# Substitutions in a nanobody against peptide methionine sulfoxide reductase MsrB

Target, peptide methionine sulfoxide reductase MsrB: MKSKLSFSKTEEEWRAELTSEQYAILREHGTERPFSGALLYENREGEYCCGGCGAPLFPAATKFDAGCGWPSFYQAVPNAIRYLEDRSHGMVRTEIRCAQCDGHLGHVFNDGPMPTGQRYCVNSLSMTFIARDGTATKG

Starting nanobody: EVQLVESGGGLVQPGRSLTLSCAASGFLSLYLFVGWYRQAPGKQRELVAAIVEGKTHYADSVKGRFTISRDNAKNSIYLQMNSLRPEDTALYYCAASKSEEMMFYWGQGTQVTVSS

Here is the predicted structure of the unmutated complex.
């Protein structure tokens, strides 16, 4: 609510604050190469936050090894994700975006593990990991 | 869309070998990700081995014992499983994905049971 009102950045402001690689993912809807992400094998306790606005997106406890080459989670922080139909490339997928800043994160599928059956497949470059000790690691 | 059919599963004794095959309908060369997953009773499906853009990846529990390969001309993916252990007992699934889609296409699975 309050956070949504504070995220009225122009694309020029986003370009100034994000690396070019982050911008290509978060704002231009790109997908990083599989197995390239800094957060792919991150296993510490903590939280995965939007790389654009810092909003919490996924608890580390929900991360699992899907083997697909991108960070994967079976559950998001409540209300953190905006879901959109994506018909690109002749497919129907569900795109996921940060609900606060509308940054592109990746896609969600129904081939995931229990308890949810969901697989949030997320670009490492769209996130920052915050460890329990407060240490930040960019994706 | 690719269709995948696994074969080669069965009952084997510990220490023995088994080769799984996965036949793809269509042009496997279009799929930069191919992999084998397994699901043991009461457990979640886990990656066993994958080839991504020509590079192989293995779960720690199978390194040195299992070998994944692909033959694009035969539209086939293989898993050579050596030195089998009871904990390798699972339903084995073949999977494929095109680069950057994040979407997986799955086979129906072939059962491997390792028991004395």
């Amino acid at each position: 609510m309050k956070s949504k009102l504070s995220f009225s950045k122009t694309e020029e402001e986003w370009r100034a604050e994000l690396t070019s690689e982050q911008y290509a993912i978060l704002r231009e809807h790109g997908t990083e190469r599989p197995f390239s992400g800094a957060l792919l094998y991150e296993n510490r306790e903590g939280e995965y936050c939007c790389g654009g606005c810092g909003a919490p997106l996924f608890p580390a406890a929900t991360k699992f090894d899907a083997g697909c080459g991108w960070p994967s989670f079976y559950q998001a922080v409540p209300n953190a994700i905006r879901y959109l139909e994506d018909r690109s490339h002749g497919m129907v997928r569900t795109e996921i975006r940060c609900a606060q800043c509308d940054g592109h994160l990746g896609h969600v599928f129904n081939d995931g593990p229990m308890p949810t059956g969901q697989r949030y497949c997320v670009n490492s470059l769209s996130m920052t990991f915050i460890a329990r000790d407060g240490t930040a690691t960019k994706g | 869309e690719v269709q995948l059919v696994e074969s080669g599963g069965g009952l084997v004794q510990p220490g023995r070998s088994l080769t799984l095959s996965c036949a793809a309908s269509g042009f496997l060369s279009l799929y930069l990700f191919v992999g084998w997953y397994r699901q043991a009773p009461g457990k979640q499906r886990e990656l066993v081995a994958a080839i991504v853009e020509g590079k192989t990846h293995y779960a720690d529990s199978v390194k040195g014992r299992f070998t994944i390969s692909r033959d694009n001309a035969k539209n086939s993916i293989y898993l050579q499983m050596n030195s089998l252990r009871p904990e390798d007992t699972a339903l084995y699934y073949c999977a494929a994905s095109k680069s950057e889609e994040m979407m997986f296409y799955w086979g129906q699975g072939t059962q491997v049971t390792v028991s004395s």

All structures and outcomes described here were computed rather than measured, and they remain unverified predictions.

Mutant 1. Phe33Trp/His57Leu changed the binder's first two complementarity-determining loops, CDR1 and CDR2 (numbering is sequential along each chain). Phe33 had rested against target Gly67 and Cys68, while His57 had no steady partner. The predicted verdict was a roughly equivalent binder, so the starting design remained the parent sequence. Trp33 left the old contacts for target Phe35, which Leu57 also touched. One nonpolar contact may have been traded for another, although the effects of the two substitutions could not be separated.

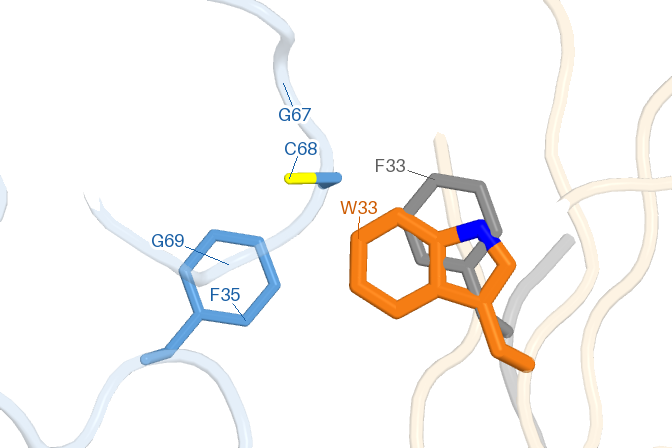
Phe33Trp near target Phe35, Gly67 and Cys68, with the old side chain in gray, the new one in orange and target residues in blue. Here and below, any dashes link polar atoms that lie close in one sampled model; the text goes by what most predictions agree on, which may be fewer bonds.

Mutant 2. His57Arg replaced only the CDR2 histidine, which had made no consistent contact with MsrB. The substitution appeared beneficial to predicted binding and was carried forward. Arg57 formed a salt bridge with target Asp65. Arginine is longer than histidine and reliably positive, which probably let it pair with a carboxylate that had been out of reach.

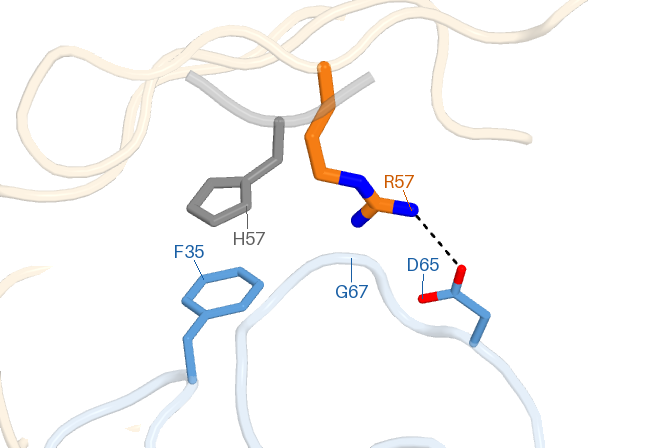
His57Arg with target Phe35, Asp65 and Gly67.

Mutant 3. Met102Gln altered a CDR3 residue that lay among target Trp70, Gly106, Phe109 and Cys121, its backbone hydrogen-bonded to target Arg119. The modeled complex suggested little change in binding, and the parent sequence kept methionine. Gln102 preserved the backbone bond and most of those neighbors, exchanged target Gly106 for Thr31, and hydrogen-bonded to both the backbone and side chain of target His107. Binder Arg57 also met target Phe35. Glutamine is unbranched and about as long as methionine, so it plausibly filled the same space, with polar bonds offsetting a loss of hydrophobic character.

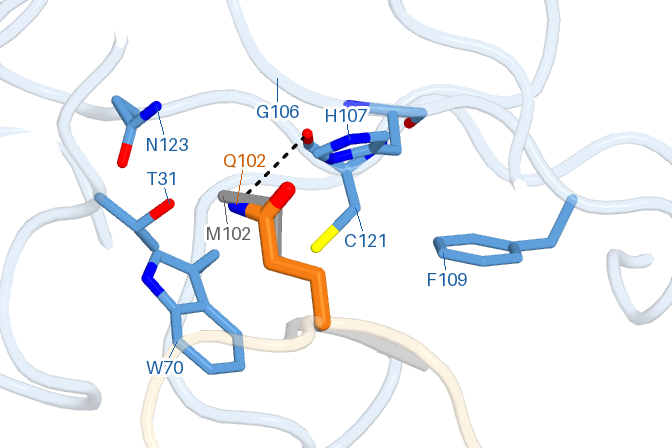
Met102Gln among target Thr31, Trp70, His107, Phe109 and Cys121.

Mutant 4. Phe33Asp put a short acidic side chain in place of the CDR1 ring, which touched target Gly67 in the parent sequence. According to the structural model, it greatly decreased binding, and it was discarded. The nanobody could no longer be placed reliably, leaving no new contacts to interpret. A carboxylate is costly to remove from water, and lying against a glycine would probably offer little compensation.

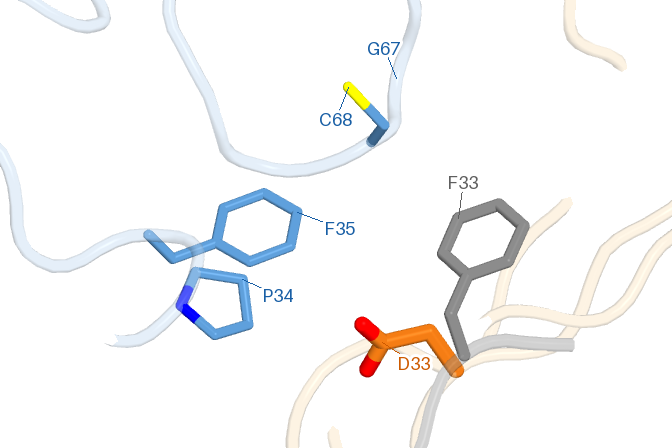
Phe33Asp laid onto the parent's pose, beside target Phe35, Gly67 and Cys68.

Mutant 5. Phe104Leu shrank a CDR3 side chain that had leaned on target Cys68 and Arg119. The computed verdict was an improved binder, and Leu104 joined Arg57 in the parent sequence. Leucine kept both partners. Elsewhere, binder Arg57 gained contact with target Phe35, and binder Gln44 stopped resting against target Met114. The smaller side chain may have let the nanobody settle more comfortably, but the contacts did not clearly explain the gain.

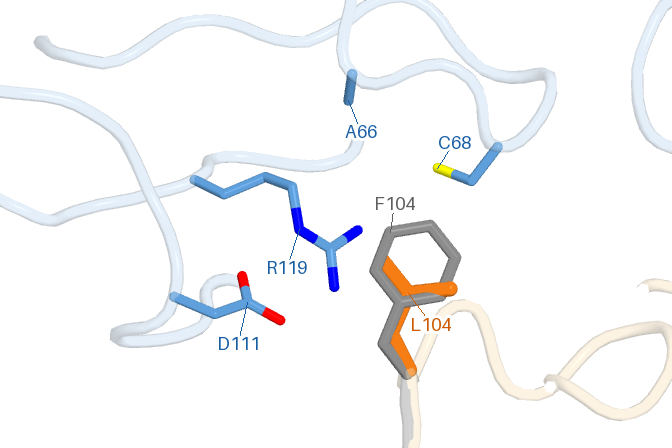
Phe104Leu with target Ala66, Cys68, Asp111 and Arg119.

Mutant 6. Tyr105Thr replaced a CDR3 aromatic residue that only grazed target Met91. It appeared severely detrimental to predicted binding and was not kept. No dependable arrangement of the complex emerged. Losing so slight a contact hardly accounted for this, so the tyrosine may instead have supported the shape of CDR3, a job that a small, beta-branched threonine could do poorly.

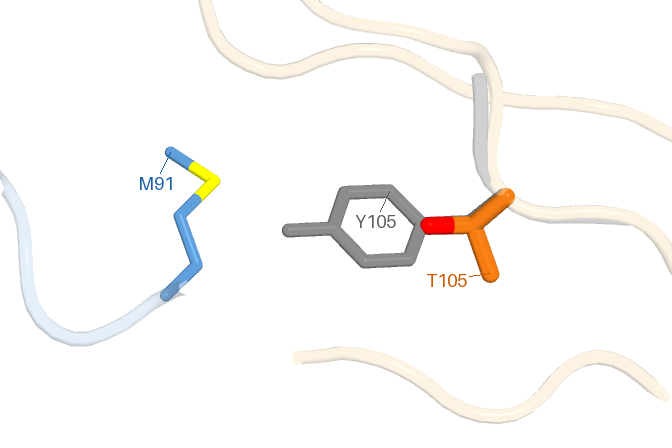
Tyr105Thr superimposed on the parent's pose, near target Met91.

Mutant 7. Glu100Tyr/Glu101Ser removed two adjacent negative charges from CDR3. Glu100 had touched target Thr31, while Glu101 had lain against target Met91 and made a backbone hydrogen bond to target Arg93. The modeled complex suggested much tighter binding than with the parent sequence, and both substitutions were adopted. Tyr100 spread across target Thr31, Arg33 and Pro34, and Ser101 retained its predecessor's interactions. Binder Val52 gained target Pro34, while binder Leu104 lost target Cys68. The ring's broader coverage of the target loop was a plausible cause, but the serine or the reduced charge could also have contributed.

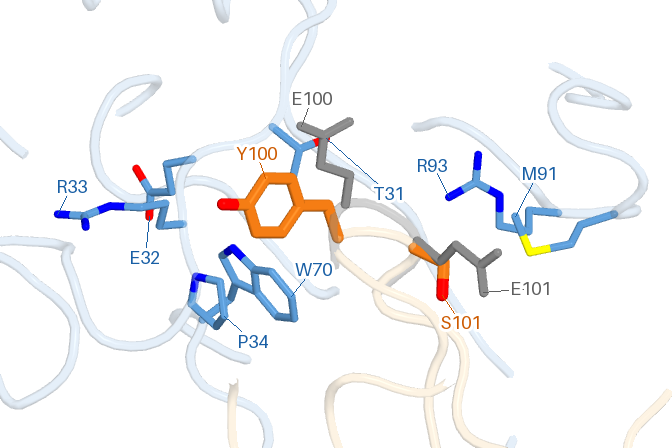
Glu100Tyr/Glu101Ser with target Thr31, Arg33, Pro34, Met91 and Arg93.

Mutant 8. Met102Arg introduced a positive charge where the binder's methionine nestled among target Trp70, Gly106, Phe109 and Cys121. According to the structural model, binding fell sharply, so the parent sequence stood. The nanobody shifted on the target, and Arg102 held no stable contact, even the backbone bond to target Arg119 being lost. This largely nonpolar pocket had accepted neutral glutamine, but apparently could not house a longer, charged side chain.

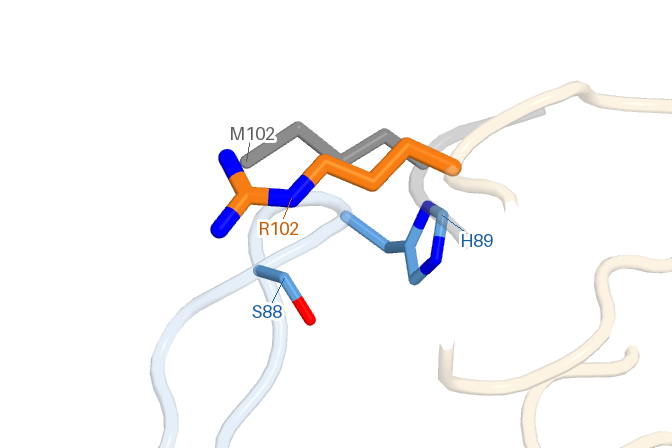
Met102Arg near target Ser88 and His89, with the parent binder laid onto the new pose.

Mutant 9. Val52Phe enlarged a CDR2 residue that sat against target Pro34 and Phe35. The prediction was a badly impaired binder, and valine stayed. Phe52 reached the same two residues, but the hydrogen bond from binder framework Tyr37 to the backbone of target Ala66 disappeared. The extra bulk found no new partner and may have nudged the proteins apart, disturbing a bond elsewhere in the interface.

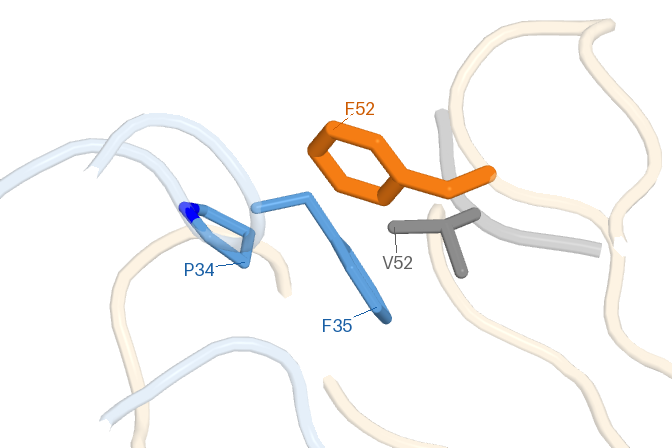
Val52Phe beside target Pro34 and Phe35.

Mutant 10. Met103Gly removed a CDR3 side chain that had contacted Arg93 and Phe109 on the target's strands. In the model it appeared highly detrimental to binding, and it was dropped. The binder's position became too uncertain to assign contacts. Glycine probably left the target's aromatic ring and arginine stem uncovered, and its flexibility may also have loosened the loop beside binder Met102.

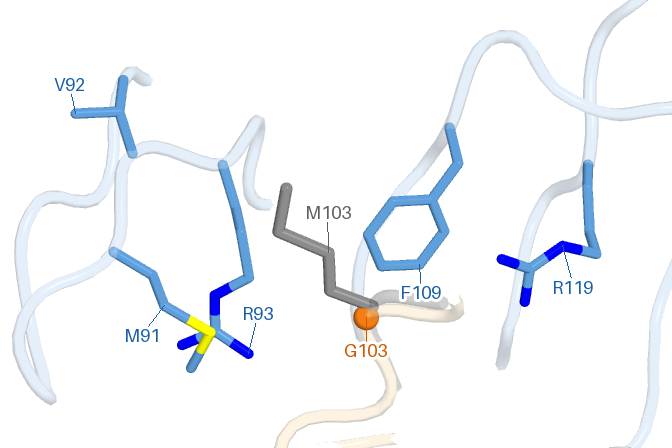
Met103Gly with target Met91, Arg93, Phe109 and Arg119.

Mutant 11. Tyr100His exchanged the CDR3 ring covering target Thr31, Arg33 and Pro34 for a smaller one. The modeled complex suggested essentially unchanged binding, and the parent sequence retained tyrosine. His100 touched the same three residues. This implied that a flat ring suited the target loop and that the tyrosine hydroxyl was dispensable.

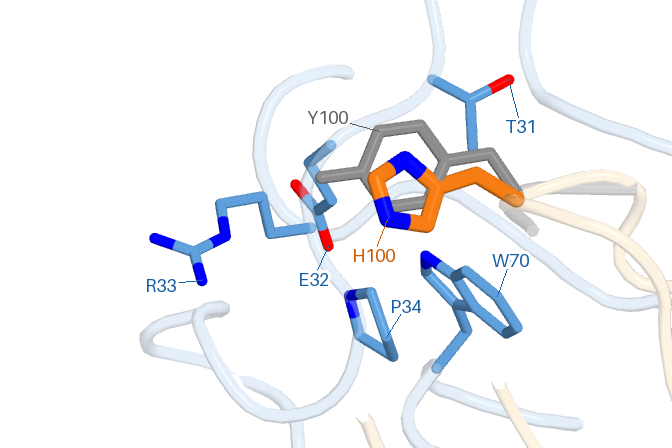
Tyr100His with target Thr31, Arg33, Pro34 and Trp70.

Mutant 12. Tyr100Leu/Met103Trp changed two CDR3 residues, the first lying on target Thr31, Arg33 and Pro34 and the second on target Arg93 and Phe109. According to the structural model, the pair strongly decreased binding, and neither substitution was kept. No trustworthy binding geometry was found. Leucine may have lacked a useful flat face, or tryptophan may have been too bulky against the target's strands, but neither was tested alone.

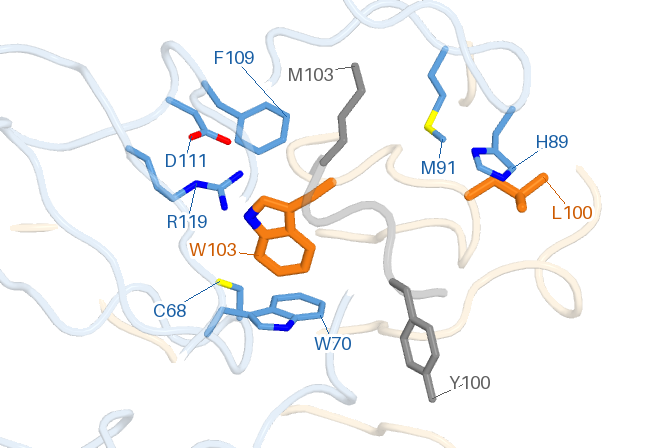
Tyr100Leu/Met103Trp overlaid on the parent's pose, with target Trp70, Met91, Phe109 and Arg119.

Mutant 13. Phe33Lys placed a flexible, positive side chain in CDR1, where phenylalanine now contacted target Cys68. The computed verdict was a severely impaired binder, leaving the parent sequence as it was. The model could not dock this mutant with any certainty. Since both charges had fared poorly here, while tryptophan had been tolerated alongside His57Leu, the position seemed to prefer an uncharged aromatic residue.

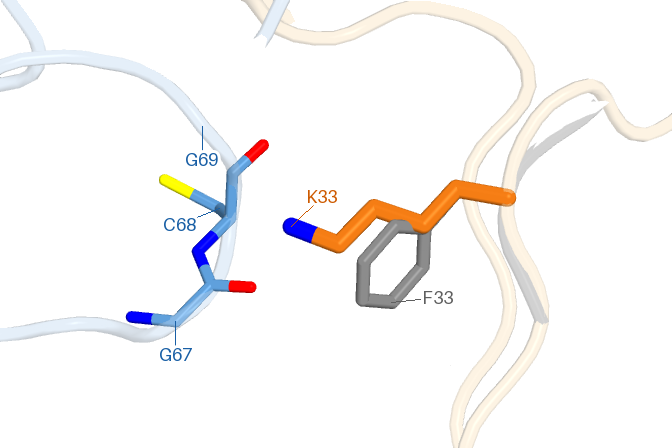
Phe33Lys laid onto the parent's pose, next to target Gly67, Cys68 and Gly69.

Mutant 14. Ser97Met lengthened a residue at the start of CDR3 that had no lasting contact with the target. It appeared beneficial to modeled binding and entered the parent sequence. Met97 reached target Trp70, which binder Met102 also touched. Methionine's flexible chain and polarizable sulfur sit well against aromatic rings, so it likely filled space that serine had left open.

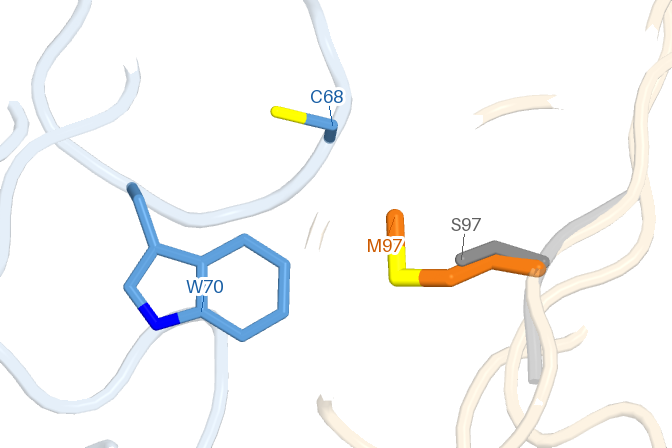
Ser97Met beside target Cys68 and Trp70.

Mutant 15. Met102Ser shortened the binder side chain occupying the pocket of target Trp70, Gly106, Phe109 and Cys121. The modeled complex suggested far looser binding than with the parent sequence, and methionine was retained. Ser102 touched only target Met91, having lost the pocket and the backbone bond to target Arg119. Binder Tyr37 gained a contact with target Gly67 and a hydrogen bond to its backbone, evidently too little to compensate. Given that glutamine had been tolerated, serine's short reach was a likelier problem than its polarity.

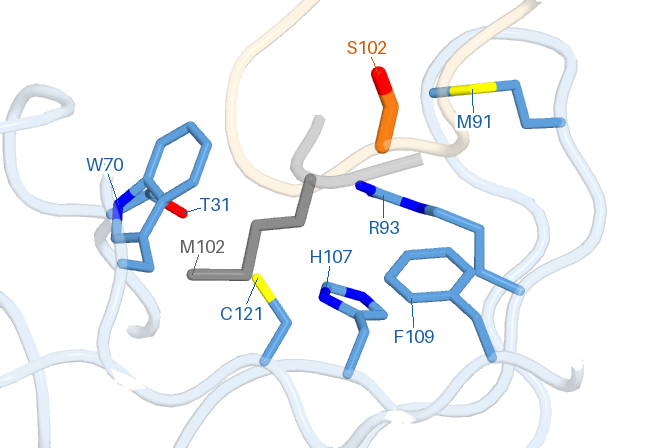
Met102Ser with target Trp70, Met91, Phe109 and Cys121.

Mutant 16. Val52Leu added one carbon to the CDR2 side chain, which in this parent sequence rested on target Phe35. According to the structural model, it decreased binding, and it was not adopted. Leu52 touched target Pro34 as well as Phe35, so the contacts alone did not explain the decline. Together with the larger penalty for phenylalanine, the result suggested a tight space better matched to valine.

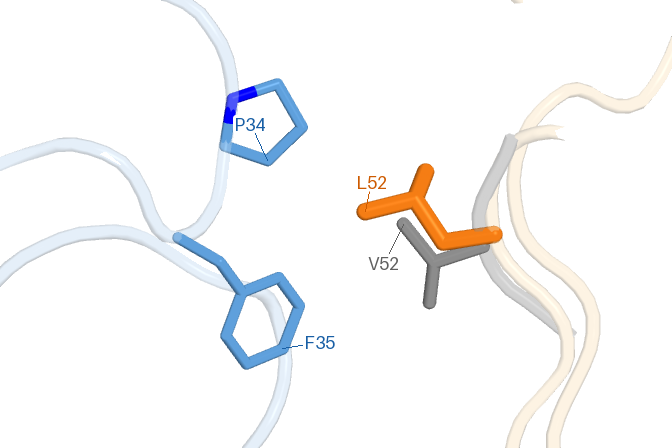
Val52Leu beside target Pro34 and Phe35.

The best design overall was mutant 14, which carried His57Arg/Ser97Met/Glu100Tyr/Glu101Ser/Phe104Leu. Its interface was modeled with confidence, and its predicted binding was far better than that of the starting nanobody.

Final sequence: EVQLVESGGGLVQPGRSLTLSCAASGFLSLYLFVGWYRQAPGKQRELVAAIVEGKTRYADSVKGRFTISRDNAKNSIYLQMNSLRPEDTALYYCAAMKSYSMMLYWGQGTQVTVSS

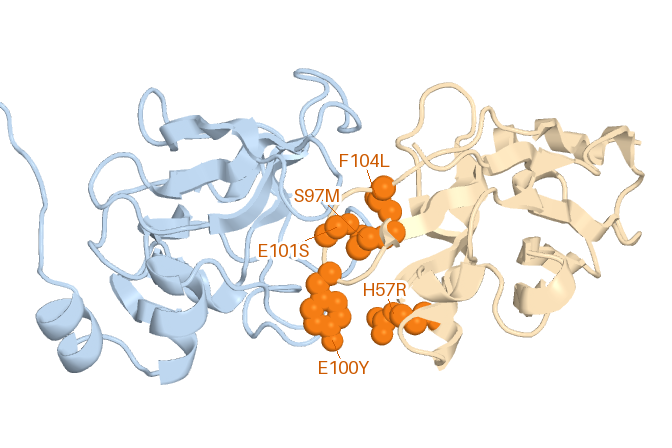
The whole final complex, with MsrB in pale blue, the nanobody in pale orange and the side chains that differ from the start as orange spheres.

Against MsrB, the predictions favored an interface carried largely by CDR3. Binder position 102 called for a neutral, unbranched side chain of methionine or glutamine length to fill the pocket around target Trp70, Phe109 and Cys121. Beside it, binder Met103 covered target Arg93 and Phe109, binder Met97 reached target Trp70, and leucine was preferred to phenylalanine at binder position 104, against target Arg119. A tyrosine or histidine ring at binder position 100, accompanied by Ser101, suited the target loop from Thr31 to Pro34.

Around that core, the predictions favored a binder with an aromatic residue at 33, a compact valine at 52 and arginine at 57, which first paired with target Asp65 but lay against target Phe35 in the final model. Polar links present in both the starting and final designs, though never varied, joined binder Glu53 to target Arg33, binder Tyr37 to target Ala66, and binder Arg45 and Trp106 to target Asp111. The binder changes to avoid, by these predictions, were either charge at 33, extra bulk at 52, arginine or a short side chain at 102, glycine at 103, the Tyr100Leu/Met103Trp pair, and threonine in place of Tyr105, even though that tyrosine scarcely met the target.